Student: The target is a polyketide cyclase from Streptomyces: MIPVNDKPLSKRTPEEVYASHGAALMAEDLDALAANFAEDAVIITPAGVRHGKDGARQNFTQLFSDLPQAEWDMKTTLFGGEILFLEWSATSAENNATHGVDTFVIRDGLIQAQTVRYALTPKSR

The starting design is a 67-residue minibinder: DYFKFKKQAGKFLQGLSPEEYMSAMQEIKEAAAKKAKEKGGNVSDDQKREIRREAFVEVIEEKMRQQ

The predicted pose of the binder on its target:
């Protein structure tokens, strides 16, 4: 008897992966976020290129440091085959973010690539 | 406390199937649209944020209570 994952990750659609990503983001769950990335994923930000699940953890750790307790406004969500395009803004306990833009490549039920940028603004006093 | 609620909501949402998750998000969107319409549809950006928060809390609290 060969153990088989009850839900092979390869069977998830891009929409299903994004739903998992959104829930994990709201929970600020780094493990769940990283689990959606391929082992050889490429993640590009203005700060550089990171790789894989560890790269994802590093990027989301930074995101949660920039935007703790974020309230997300997903202004645009567009799926084109394997590609997901997001435009977003956020408010948080420390900073706000504007002009958030992500592109994801989602294949075989995992995030294979992500680019992301956003502009931080301090909260008004 | 909204922060504690948001963390709990995130964990709850992680337990949903993708279909249940997408349905919950659609319900929140519809609830927010209804609240915005009740205010006459001419709402500021700050009011839009508060409406989204109210809709989120309403929908998720009800779903959590049903479990």
């Amino acid at each position: 008897m060969i153990p088989v994952n009850d839900k092979p990750l390869s069977k998830r659609t891009p929409e299903e992966v994004y739903a998992s990503h959104g829930a994990a983001l709201m929970a600020e769950d780094l493990d769940a976020l990283a689990a959606n990335f391929a082992e050889d994923a490429v993640i590009i930000t203005p700060a550089g290129v990171r790789h894989g699940k560890d790269g994802a953890r590093q990027n989301f750790t930074q995101l949660f440091s920039d935007l703790p307790q974020a309230e997300w406004d997903m202004k645009t969500t567009l799926f084109g085959g394997e590609i997901l395009f997001l435009e977003w803004s956020a408010t948080s306990a420390e900073n706000n973010a504007t002009h958030g833009v992500d592109t994801f490549v989602i294949r075989d039920g995992l995030i294979q690539a992500q680019t992301v940028r956003y502009a931080l603004t301090p909260k008004s006093r | 406390d909204y922060f504690k609620f948001k963390k709990q909501a995130g964990k709850f949402l992680q337990g949903l199937s993708p279909e249940e998750y997408m349905s919950a998000m659609q319900e929140i969107k519809e609830a927010a649209a209804k609240k915005a319409k009740e205010k006459g549809g001419n709402v500021s950006d700050d009011q839009k944020r508060e409406i989204r928060r109210e809709a989120f809390v309403e929908v998720i609290e009800e779903k959590m209570r049903q479990q």

Where do they meet?

Tutor: All the structures and binding outcomes here are computed rather than measured. The binder's three helices cover a nonpolar patch formed by the target's Ala19, Ala23, Ala24 and Met26, and reach its acidic Glu16, Asp29, Glu71 and Asp73. Each variant is built on the working design, the best one so far, and compared with it.

Student: How do the substitutions F3R, K7V and R52A change affinity for the target?

Tutor: They are predicted to lower it. The binder's Arg52 salt bridge to target Asp73 disappears, the binder shifts, and its Lys6 loses a hydrogen bond to the target's Ala70 backbone. Those losses plausibly matter, though no substitution is isolated.

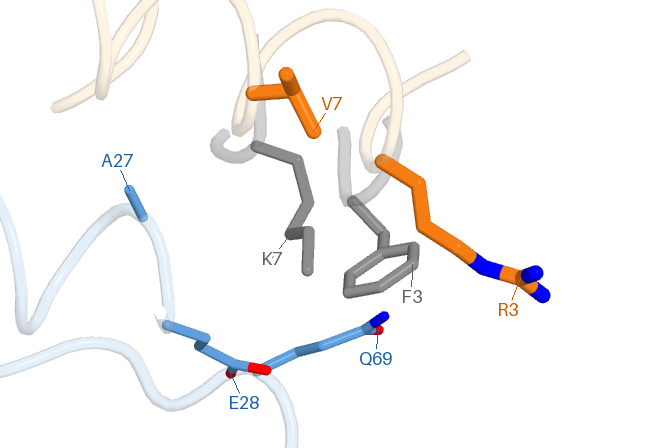
F3R and K7V near target Ala27, Glu28 and Gln69, with old side chains gray, new ones orange and target residues blue. The close-ups each come from a single predicted structure, whose polar contacts are dashed; a bond that most other predictions lack is treated as absent in the text.

Student: Does binding get worse or better with K7Y and P18H?

Tutor: Much worse, by prediction. Binder Tyr7 rests against target Ala27, and His18 keeps proline's contact with target Glu16. Binder Arg49 leaves target Thr91, but these contacts hardly explain so large a drop.

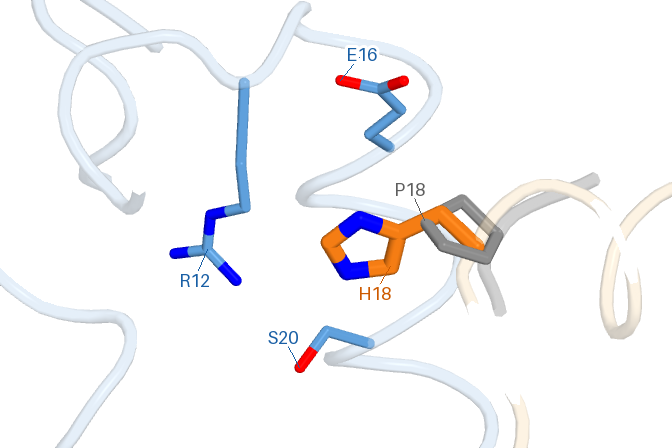
P18H beside target Arg12, Glu16 and Ser20.

Student: Would R49N with F56K be expected to raise or lower binding?

Tutor: Lower it, most likely. The binder moves, its Asn49 hydrogen-bonding to target Thr91 and its Lys56 forming a salt bridge with target Glu71. Those gains may not repay replacing an aromatic ring with a charged side chain against the target's nonpolar Met26.

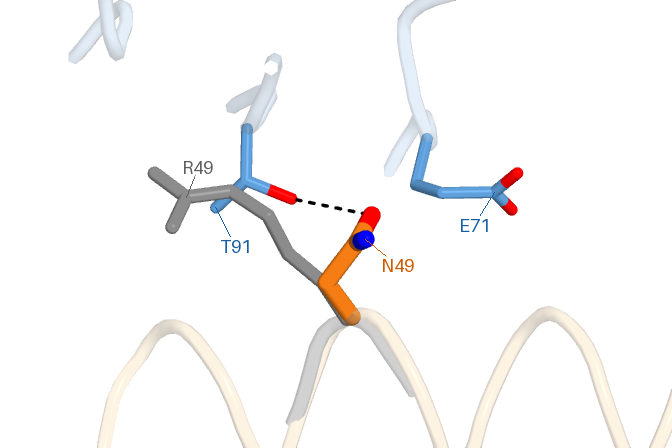
R49N near target Glu71 and Thr91, with the old binder overlaid on the new pose.

Student: Is the K11R, Q14M, R49D variant an upgrade over the working design?

Tutor: No, it's a predicted downgrade. Binder Met14 still lies against target Ala23 and Ala24 but loses glutamine's hydrogen bond to Asp29. Binder Asp49 only grazes target Thr91 and brings negative charge toward an acidic surface. Either could hurt, while position 11 stays peripheral.

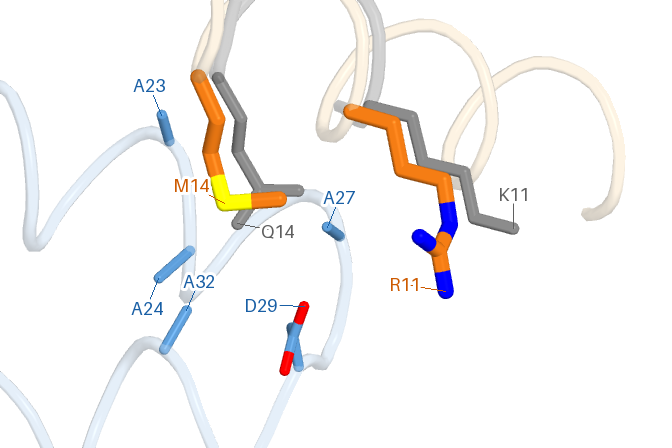
Q14M and K11R near target Ala23, Ala24, Ala27 and Asp29.

Student: What do K6E and R52N do to affinity?

Tutor: They are expected to lower it sharply, and the binder can no longer be placed reliably. Its Lys6 normally bonds to the target's Ala70 backbone, and its Arg52 pairs with target Asp73. Removing both positive charges and adding a negative one probably suits this acidic region poorly.

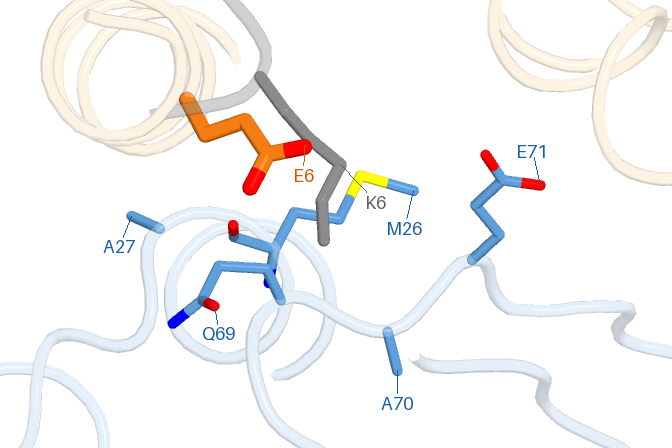
K6E near target Met26, Ala70 and Glu71.

Student: Is binding worse or better with F3T, G10R and F56L?

Tutor: Worse, the prediction says. Binder Arg10 gains a salt bridge to target Asp29, but Gln14 loses its hydrogen bond there. In the altered pose, binder Gln14 and Tyr21 leave target Ala23, and Thr3 lacks phenylalanine's contact with target Gln69. A long side chain replacing glycine may crowd the helix off the alanine patch.

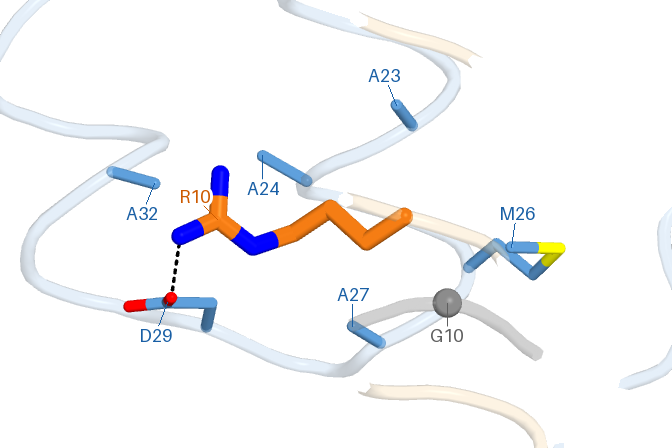
G10R among target Ala23, Ala27 and Asp29.

Student: Should F3R with K6R raise or lower binding?

Tutor: Lower it, as modelled. Binder Arg6 hydrogen-bonds to the backbones of target Met26, Gln69 and Ala70 and forms a salt bridge with Glu71, while the binder repositions. These favorable-looking contacts don't explain the decline.

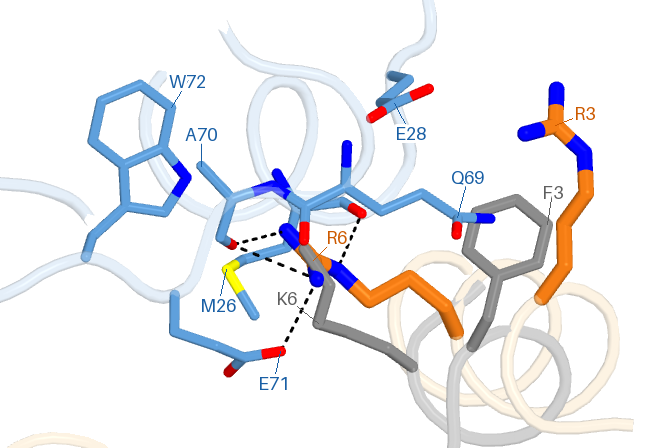
K6R and F3R near target Met26, Gln69, Ala70 and Glu71.

Student: Are Y2R, K6Y and Q14A an upgrade?

Tutor: No, they're a large predicted downgrade, with no dependable bound structure. The replaced side chains touch target Glu71 and hydrogen-bond to Ala70 and Asp29, so the binder's first helix may lose too much support at once.

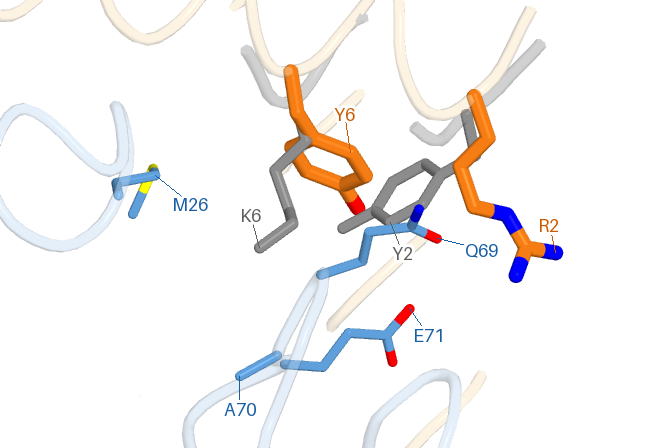
K6Y and Y2R overlaid on the earlier pose, near target Met26, Ala70 and Glu71.

Student: How do K6R, A24V and D45E change affinity?

Tutor: They leave predicted affinity about the same, so the starting sequence remains the working design. Binder Arg6 preserves lysine's contacts with target Met26 and the Ala70 backbone, and binder positions 24 and 45 make no lasting contact. Arginine seems tolerated at position 6, which casts suspicion on F3R in the earlier pairing.

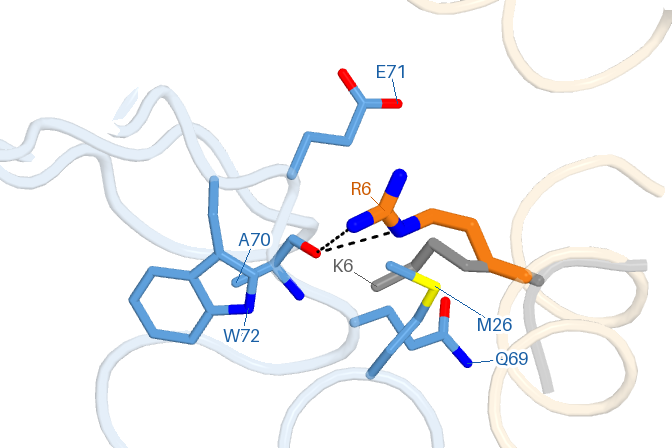
K6R beside target Met26, Ala70 and Glu71.

Student: Does the F3I, F56E variant bind worse or better?

Tutor: Worse, according to the prediction. Binder Ile3 still meets target Gln69, but Glu56 puts a carboxylate against the target's Met26 and close to its Glu71. Repulsion between like charges may contribute, and the binder settles differently.

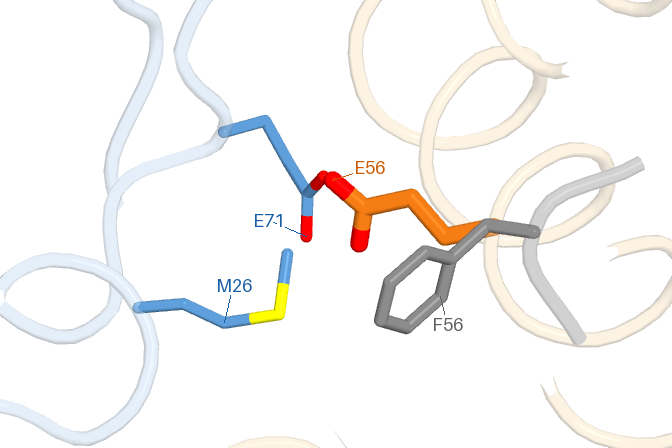
F56E beside target Met26 and Glu71.

Student: Would Y2P, G10W and R49N be expected to raise or lower binding?

Tutor: Lower it greatly, most likely. No trustworthy pose emerges, so the reasons are inferred. Proline removes the tyrosine lying against target Glu71, and tryptophan may not fit where glycine skims target Ala23, Met26 and Ala27.

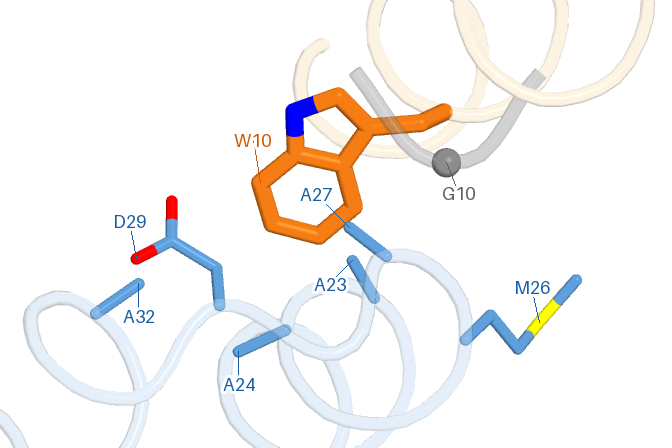
G10W near target Ala23, Met26 and Ala27.

Student: Is K6H with P18A an upgrade?

Tutor: Yes, it's a predicted upgrade, and both substitutions enter the working design. Binder His6 keeps the contact with target Met26 and the Ala70 backbone bond, and adds contact with Gln69. Binder Ala18 still touches target Glu16. Elsewhere, the binder's Leu13, Gln14 and Met22 now reach the target's Ala23, Ala27 and Tyr18, respectively. A compact, hydrogen-bonding ring may seat the helices better, though replacing proline could also be responsible.

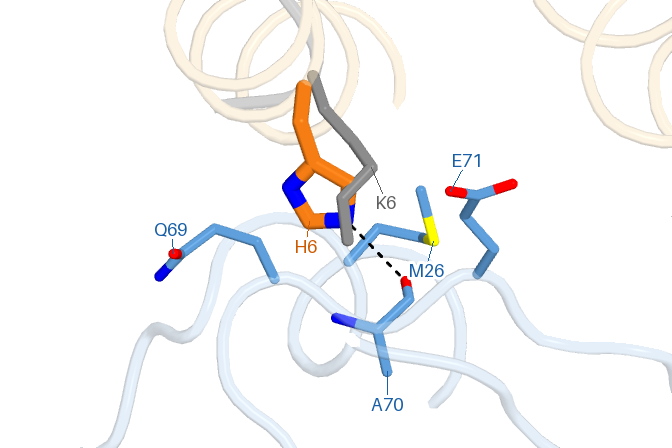
K6H beside target Met26, Gln69 and Ala70.

Student: How do M22I and R53N affect affinity?

Tutor: They are predicted to lower it. Binder Ile22, shorter and branched, loses methionine's contact with target Tyr18. Binder Asn53 still touches target Glu71 but, being neutral, cannot keep the salt bridge. Both reach and charge may matter.

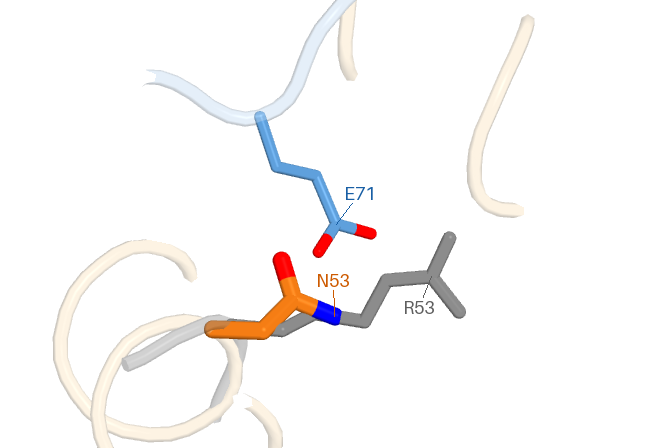
R53N beside target Glu71.

Student: Does binding get worse or better with L13F and A18G?

Tutor: Far worse, as computed, and the binder's placement becomes uncertain. Its Leu13 fits against target Ala23 and Met26, where phenylalanine may be too bulky. Glycine could also loosen the binder's second helix.

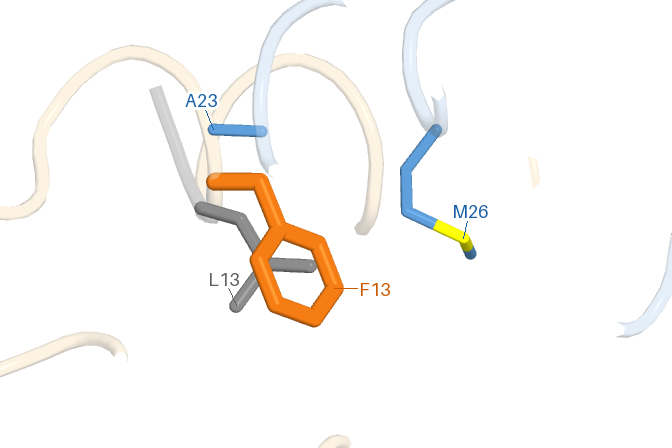
L13F overlaid on the earlier pose, beside target Ala23 and Met26.

Student: Relative to the working design, would Q14F, M22F and R52L raise or lower binding?

Tutor: The prediction is a steep fall, without a reliable structure to inspect. Nonpolar side chains cannot reproduce binder Gln14's hydrogen bond to target Asp29 or binder Arg52's salt bridge to target Asp73, which is a plausible cause.

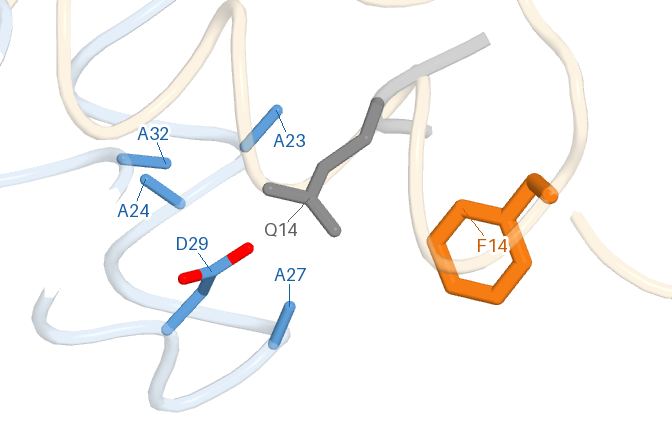
Q14F overlaid on the earlier pose, near target Ala23, Ala24, Ala27 and Asp29.

Student: Is the M22F, K48R, R49W variant an upgrade?

Tutor: Yes, it's a predicted upgrade, and all three are kept. Binder Phe22 retains contact with target Tyr18 and adds Glu15 and Phe79. Binder Arg48 forms a salt bridge with target Asp73, where lysine has no steady partner. Binder Trp49 spreads beyond arginine's contact with target Thr91 onto Glu71, Trp72, Asp73, Ser89 and Ala90. Broad rings probably cover these surfaces better, though the credit can't be divided. This also suggests that M22F alone doesn't explain the preceding variant's fall.

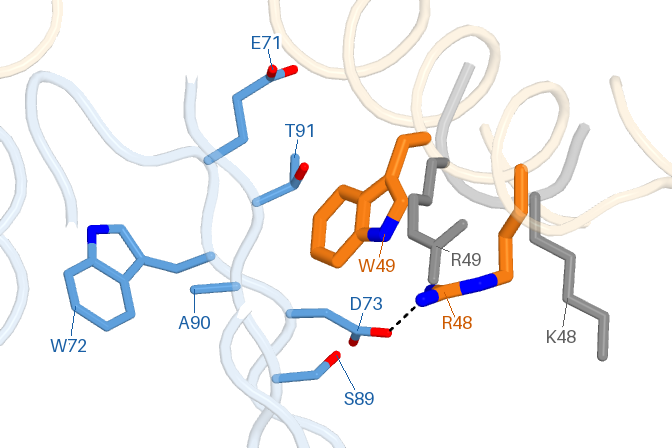
R49W and K48R near target Glu71, Trp72, Asp73, Ser89, Ala90 and Thr91.

Student: Which design is best overall?

Tutor: The one carrying K6H, P18A, M22F, K48R and R49W. It has a confidently modelled interface and is predicted to bind far better than the start. Its sequence is: DYFKFHKQAGKFLQGLSAEEYFSAMQEIKEAAAKKAKEKGGNVSDDQRWEIRREAFVEVIEEKMRQQ

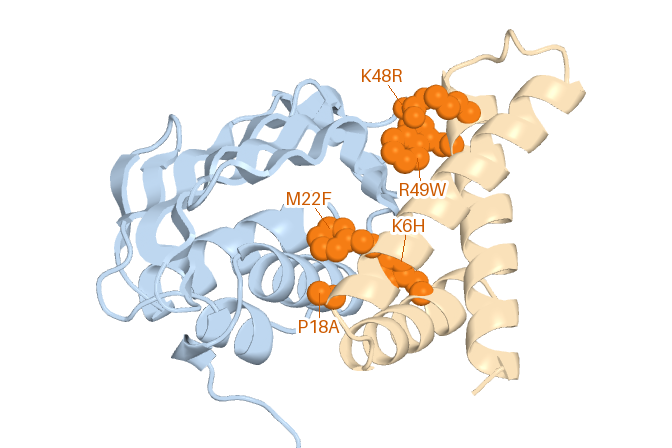
The whole final complex, with the target pale blue, the binder pale orange and side chains that differ from the start as orange spheres.

Student: What does this target want from a binder?

Tutor: The predictions favor a nonpolar center, with binder Leu13, Tyr21 and Phe56 over the target's alanine patch and Met26. Around it, they favor partners for the target's acids: binder Gln14 for Asp29, Arg53 for Glu71, and Arg48 and Arg52 for Asp73. Binder position 6 suits a hydrogen-bond donor that reaches the target's Ala70 backbone, histidine in the best design. Aromatic rings at binder positions 2, 3, 22 and 49 extend the packing, and alanine serves at 18.

They disfavor variants with charge at binder position 56, added bulk at 10 or 13, acids at 6 or 49, or the loss of Phe3, Gln14, Arg52 or Arg53. Since the substitutions come in groups, each of these preferences is an inference. An extra salt bridge is no guarantee of better predicted binding, especially when the binder shifts or gives up existing packing.